# Mutating a minibinder against a DUF465 domain-containing protein

Target, a DUF465 domain-containing protein (possibly one domain of it): MATITMENAEEVKRRISELNLEHRDLDRAIEALELNPLHDELQLKRLKKRKLMLKDQIFMLQRQLVPDIPA

Starting minibinder, 79 residues: SPERERQLTQLAHEFMLIAFEFIDNSGDKEKLLAITRRAFEAVKNDPELLAHFKERAIESAELFEDEELKEKVLEILNQ

Computed backbone of the complex, before any changes:
């Protein structure tokens, strides 16, 4: 029996939604940090790297989705 | 094909892993350029994948702070 099901696709979609929310929160944190002239540049670089990691994770998950086309 | 889709996705992910190592100042420049070339050649005929790969490659290069390396990555992407 294959391990890929409609339930697995819905779990992938839920994970994508979670990562998108984290990405949006991270964008807000980066914007706030950039407005602070005393911000730690290493901290900012770490946040931007995390943002890229999230985008890569979302991309990989999106490529896993195979549309089940009922109509 | 599912095999081709998996191969293209894996190449894009390998680029990101190598790029992350370089952003942390532990990367191998020639290894980064090699995977950039491999991934570009694999996706160049798929407009959607090419656009996604170029976006990720440019965003990663902005964090390198090595302008020469950034320019070399862009040269590969603009072939």
């Amino acid at each position: 029996m294959a391990t890929i099901t409609m339930e697995n696709a819905e779990e992938v979609k839920r994970r994508i939604s979670e990562l998108n929310l984290e990405h949006r929160d991270l964008d807000r944190a980066i914007e706030a940090l950039e407005l602070n002239p005393l911000h730690d540049e290493l901290q900012l670089k770490r946040l931007k790297k995390r943002k890229l990691m999230l985008k890569d994770q979302i991309f990989m998950l999106q490529r896993q989705l195979v549309p089940d086309i009922p109509a | 094909s599912p095999e081709r889709e998996r191969q293209l996705t894996q190449l894009a992910h390998e680029f990101m892993l190598i790029a992350f190592e370089f952003i942390d100042n532990s990367g191998d420049k020639e290894k980064l350029l090699a995977i950039t070339r491999r991934a570009f050649e694999a996706v160049k005929n798929d407009p959607e994948l090419l656009a996604h790969f170029k976006e990720r490659a440019i965003e990663s290069a902005e964090l390198f702070e090595d302008e020469e390396l950034k320019e070399k990555v862009l040269e590969i992407l603009n072939q």

The site is a helical stretch of the target. Lysines K45, K48 and K49 cluster at one end, hydrophobic L52 and M53 lie beside charged K55 and D56 in the middle, and F59, M60 and R63 follow. Binder helix 1 runs along this stretch, with E5 and T9 at the R63 end, H13 and M16 on D56, F20 against K49, L52 and M53, and I23 and D24 at the lysines. From binder helix 3, E55, R56 and E59 surround target K55, while L63 rests on target K48.

All structures and changes in binding here come from computation, not measurement. Each mutant is made from, and compared with, the best design so far, called the parent.

## Helix 3 and the middle of the site

Flagging L49D+R56W: predicted binding is probably indistinguishable from the parent's. Binder R56 hydrogen-bonds to the backbone of target K55, but also puts two positive charges close together. W56 removes both features and lies against target K55, D56 and F59, so gains and losses may cancel. Neither leucine nor aspartate at binder position 49 makes a lasting contact. The parent stays.

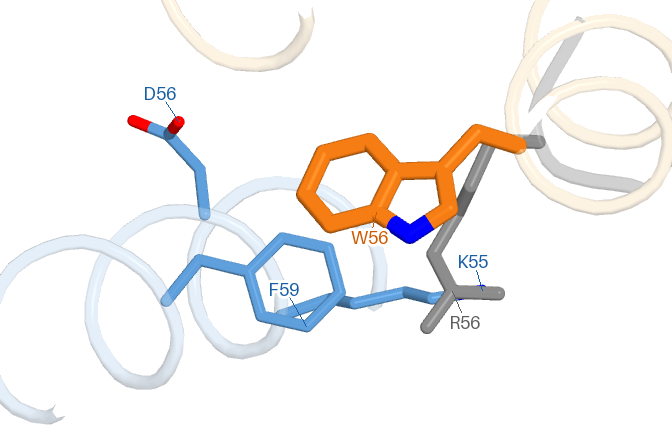
R56W beside target K55, D56 and F59, with the old binder laid onto the new pose; the old side chain is gray, the new one orange and target residues blue. Only one of the repeated predictions is pictured each time, with dashes for its possible hydrogen bonds; the discussion ignores those that don't recur across predictions.

Status of L49V+E59D: predicted affinity is about level with the parent's, and neither mutation is kept. The shorter binder D59 still touches target L52 but loses the salt bridge to K55, which suggests that this bridge is dispensable. Binder V49 only grazes target F59 and R63.

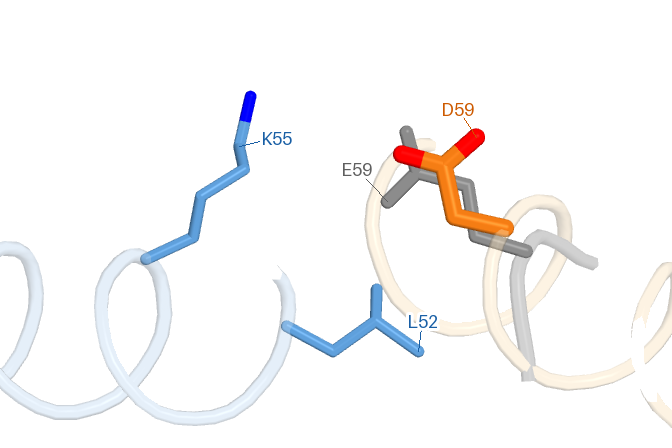
E59D with target L52 and K55.

The E55R+R56A+L63I mutant is compared with the parent, and its modelled binding is roughly equivalent. Binder positions 55 and 56 both let go of target K55, while I63 adds target L52 to the existing contact with K48. Elsewhere, binder D46 and E48 form salt bridges with target R63, perhaps making up the loss. The parent is unchanged.

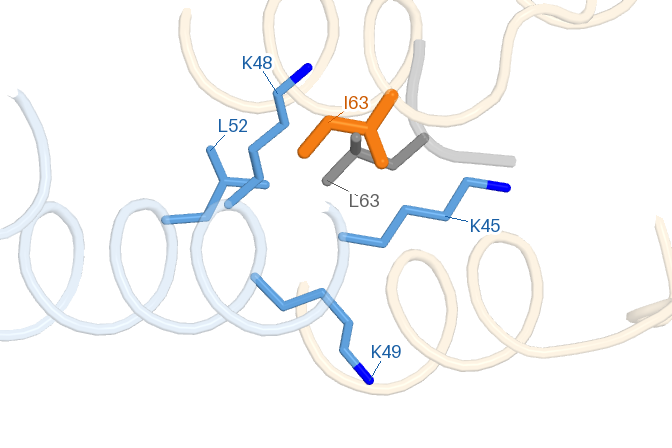
L63I with target K45, K48, K49 and L52.

## Helix 1 and the hydrophobic patches

Evaluating T9E+L49E: this binder is predicted to bind about as strongly as the parent, and is set aside. Binder T9 sits against target M60 and R63, whereas E9 touches F59, and binder E49 finds no stable partner. The salt bridge from binder E5 to target R63 also disappears. The contacts do not explain why these losses cost so little.

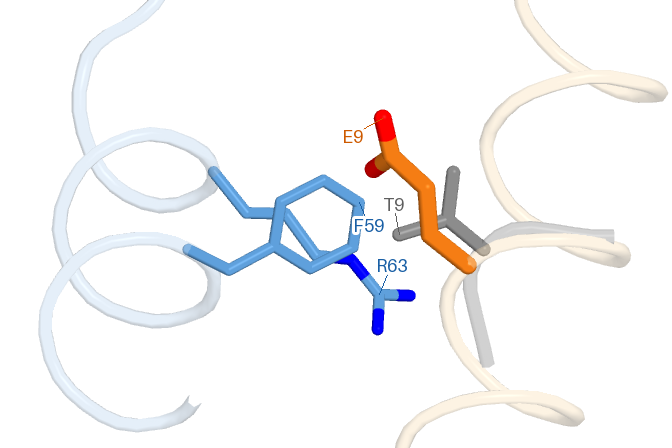
T9E with target F59 and R63, the old binder laid onto the new pose.

Flagging A12K+F20V+H52R: probably looser than the parent, by prediction. The mutant cannot be placed reliably on the target, so only the old contacts offer clues. Binder F20 covers target K49, L52 and M53, and binder A12 and H52 both skim target F59. Shrinking the ring could matter, as could putting two long cations beside F59, but the effects cannot be separated.

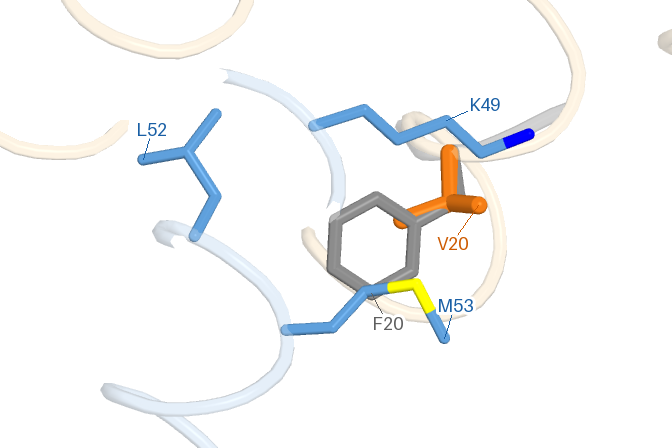
F20V with target K49, L52 and M53.

Status of T9I+K29V+A57V: computed affinity is essentially retained, and the parent stays. Binder I9 meets target M60 and R63 just as threonine does, suggesting that the hydroxyl is unnecessary. Binder positions 29 and 57 have no steady contact before or after, and binder R56 releases target K55 with no evident net cost.

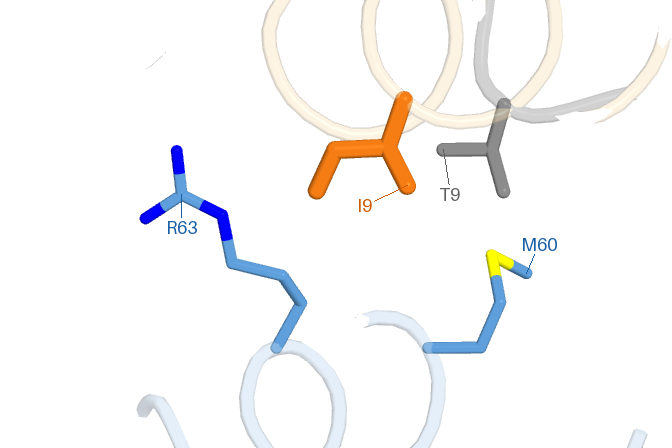
T9I with target M60 and R63.

The F20G+E59A+L63E mutant is set against the parent, and its predicted binding is worse. No dependable bound structure emerges. Glycine removes the ring that covers target L52 and M53, alanine removes the acid paired with target K55, and glutamate replaces the leucine lying on target K48. The combined loss of packing is a plausible cause, and glycine may also destabilize helix 1.

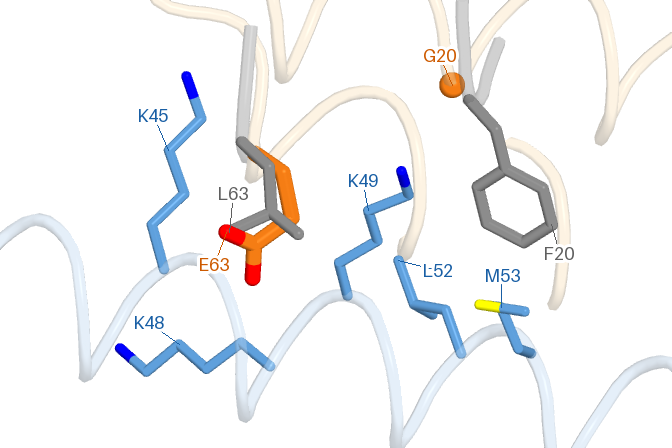
L63E and F20G with target K45, K48, K49, L52 and M53, the mutant laid onto the earlier design's pose.

## The binder's N-terminus and the helical face

Evaluating P2R+L49F: this binder is predicted to bind far more strongly than the parent. Neither old residue holds a contact with the target. Binder R2 now lies along target V66, D68 and I69 in the C-terminal tail and hydrogen-bonds to the backbone of P67. Binder F49 meets target F59. A long cation suits a tail bearing an aspartate, and an aromatic ring suits another ring, although their separate shares are unknown. This mutant becomes the parent.

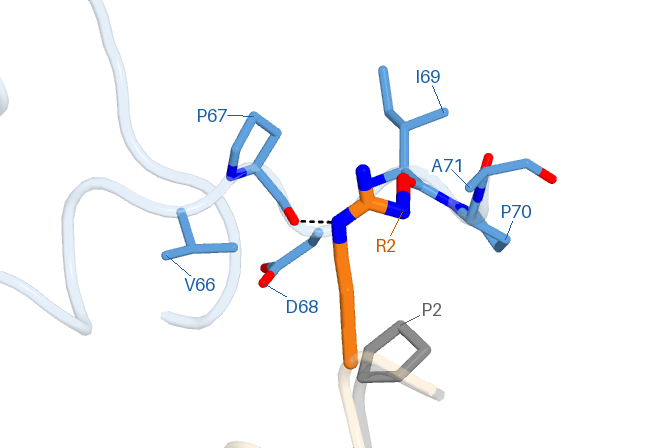
P2R with target V66 through A71, the old binder laid onto the new pose.

Flagging H13K+M16N+S60N: expected to be much looser than the parent. In the parent, binder H13 hydrogen-bonds to target D56 and leans on M60, binder M16 also rests on D56, and binder S60 just brushes target L52. The mutant has no trustworthy placement. Disturbing the fit around D56 may be responsible, even though lysine offers a complementary charge, but no single mutation can be blamed.

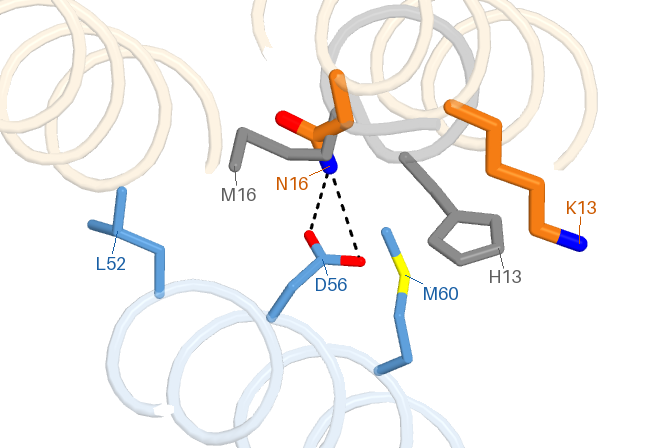
M16N and H13K with target L52, D56 and M60.

Status of R2L+H13I+F20V: predicted affinity is greatly diminished versus the parent. Binder L2 loses the target's tail altogether. I13 keeps target M60 but cannot hydrogen-bond to D56, and V20 retains only target M53 of the ring's former partners. The interface thins at its end and along its middle, and a new salt bridge from binder R56 to target D56 apparently cannot compensate.

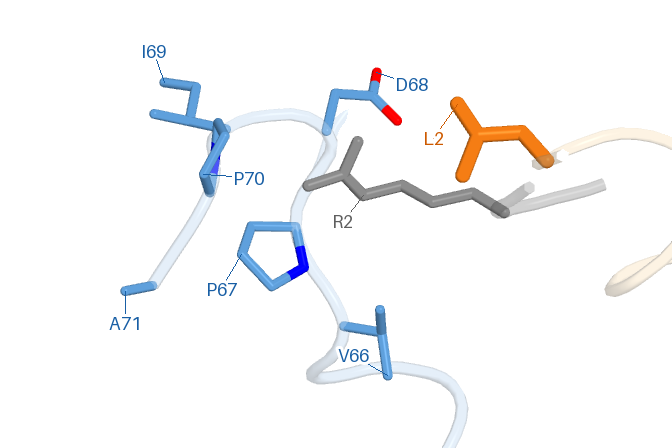
R2L with target V66 through A71.

The R2P+F20A+D24E mutant is weighed against the parent, and its computed binding is worse. Proline at binder position 2 touches target D68 but gives up the rest of the tail, and binder R6 loses its salt bridge to D68. Binder A20 reaches target K49 but leaves L52 and M53. The longer binder E24 pairs with target R46 as well as K49, which seems too little to offset these losses.

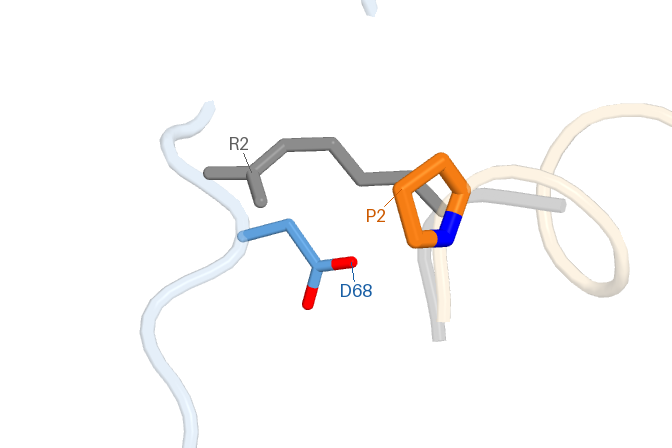
R2P with target D68, the old binder laid onto the new pose.

## Around target D56 and R63

Evaluating E5D+M16N+R56Q: this binder is expected to bind more strongly than the parent. Binder D5 keeps the salt bridge to target R63 and now packs against it too. Binder N16 gives target D56 a hydrogen bond that methionine cannot donate. Binder Q56 bonds to the backbone of target L52 instead of K55, and no longer holds a positive charge beside that lysine. Better polar matching is a reasonable explanation for the group's gain. All three mutations join P2R+L49F in the new parent.

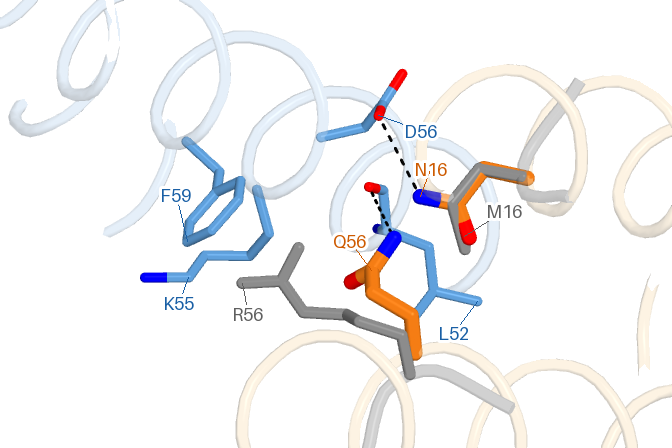
R56Q and M16N with target L52, K55, D56 and F59.

Flagging R2K+R6A+E48L: probably no different from the parent in predicted binding, and not carried forward. In this parent, binder R2 rests only on target D68. K2 keeps that contact and adds a hydrogen bond through its backbone, so lysine seems an adequate substitute. Binder A6 loses target M1, while binder L48 exchanges a salt bridge with target R63 for contact with F59.

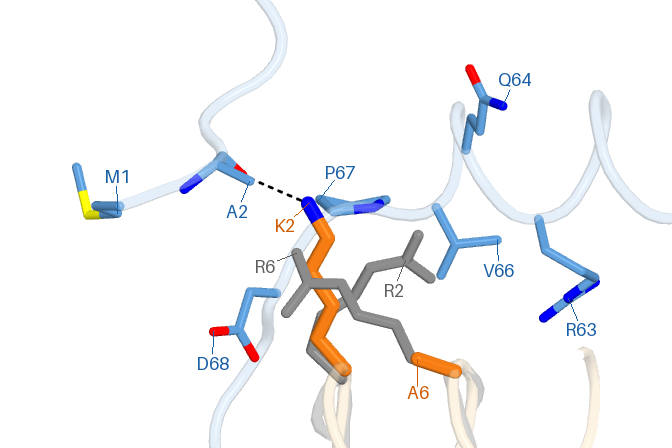
R2K and R6A with target M1, A2, R63, Q64 and V66 through D68.

## The lysine cluster and the flanks of the site

Status of F20V+R38Y+E65D: modelled affinity is about the same, so the parent stands. Binder V20 touches target K49 and M53, where the ring touches L52 and M53. Binder D65 preserves the salt bridge to target K45, and position 38 stays out of the interface. Binder N16 shifts its hydrogen bond from target D56 to the backbone of L52. Since valine is tolerated here, the earlier losses involving F20V may reflect its companion mutations or the different parents.

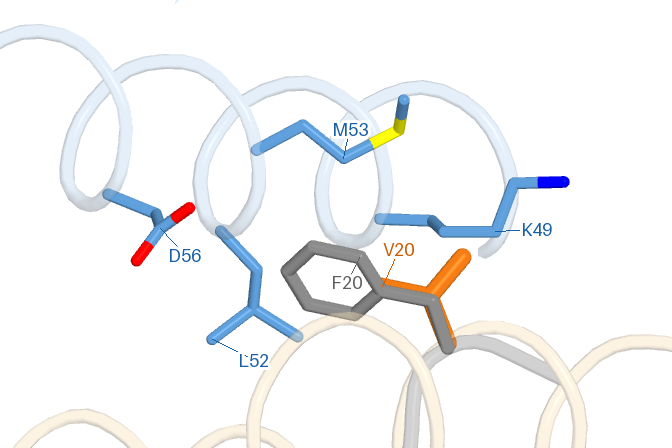
F20V with target K49, L52, M53 and D56.

The R2A+I23S mutant is compared with the parent, and its predicted binding is worse. Alanine at binder position 2 leaves target D68 and touches the target's own A2. Binder S23 keeps the backbone hydrogen bond to target K45 and bonds to K49, but loses isoleucine's packing on both lysines. That may matter because a lysine has a hydrocarbon stem as well as a charged tip. Binder N16 also loses its hydrogen bond to target D56.

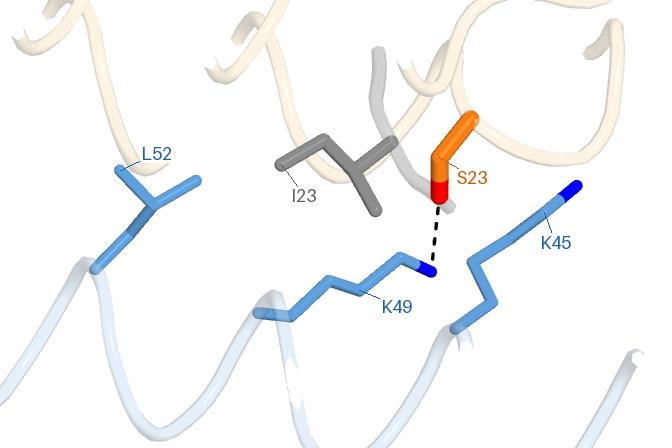
I23S with target K45, K49 and L52.

Evaluating D24S+F49G: this binder is predicted to bind far more weakly than the parent. Binder S24 offers target K49 only a hydrogen bond, in place of packing and a salt bridge. Binder G49 scarcely reaches target F59 and R63, which the ring covers, and neighbouring E48 loses its bridge to R63. Weakening both ends of the site together probably accounts for the large drop, and glycine may loosen helix 3 as well.

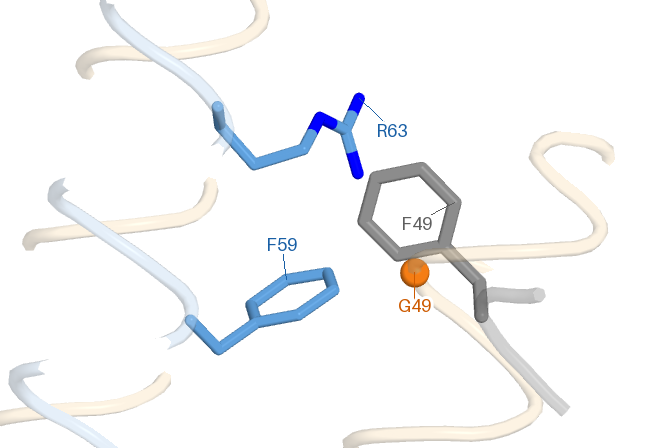
F49G with target F59 and R63.

## The interface as a whole

The best design carries P2R+E5D+M16N+L49F+R56Q. It is predicted to bind far better than the start, and its interface is modelled with confidence.

Final sequence: SRERDRQLTQLAHEFNLIAFEFIDNSGDKEKLLAITRRAFEAVKNDPEFLAHFKEQAIESAELFEDEELKEKVLEILNQ

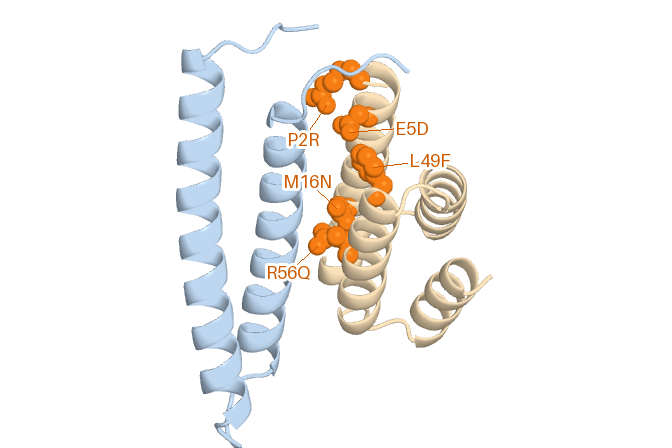
The final complex, with the target pale blue, the binder pale orange and side chains that differ from the start as orange spheres.

Every mutant combines mutations, so the preferences of single positions are inferred. The predictions favor a long cation, arginine or lysine, at binder position 2 near target D68, and phenylalanine at position 49 against target F59 and R63. In the middle they favor hydrogen-bonding side chains: binder H13 and N16 for target D56, and a neutral Q56 for the backbone of target L52. Acids at binder positions 5, 24 and 65 pair with target R63, K49 and K45, respectively. Hydrophobic residues complete the face, with binder I23 on the lysine stems and F20, or valine in the final background, on target M53.

The predictions disfavor combinations that put proline, leucine or alanine at binder position 2, replace H13, cut position 20 to alanine or glycine, strip the ring from position 49, or put serine at 23 or 24. They are more tolerant at binder position 9 and of lost salt bridges to target K55.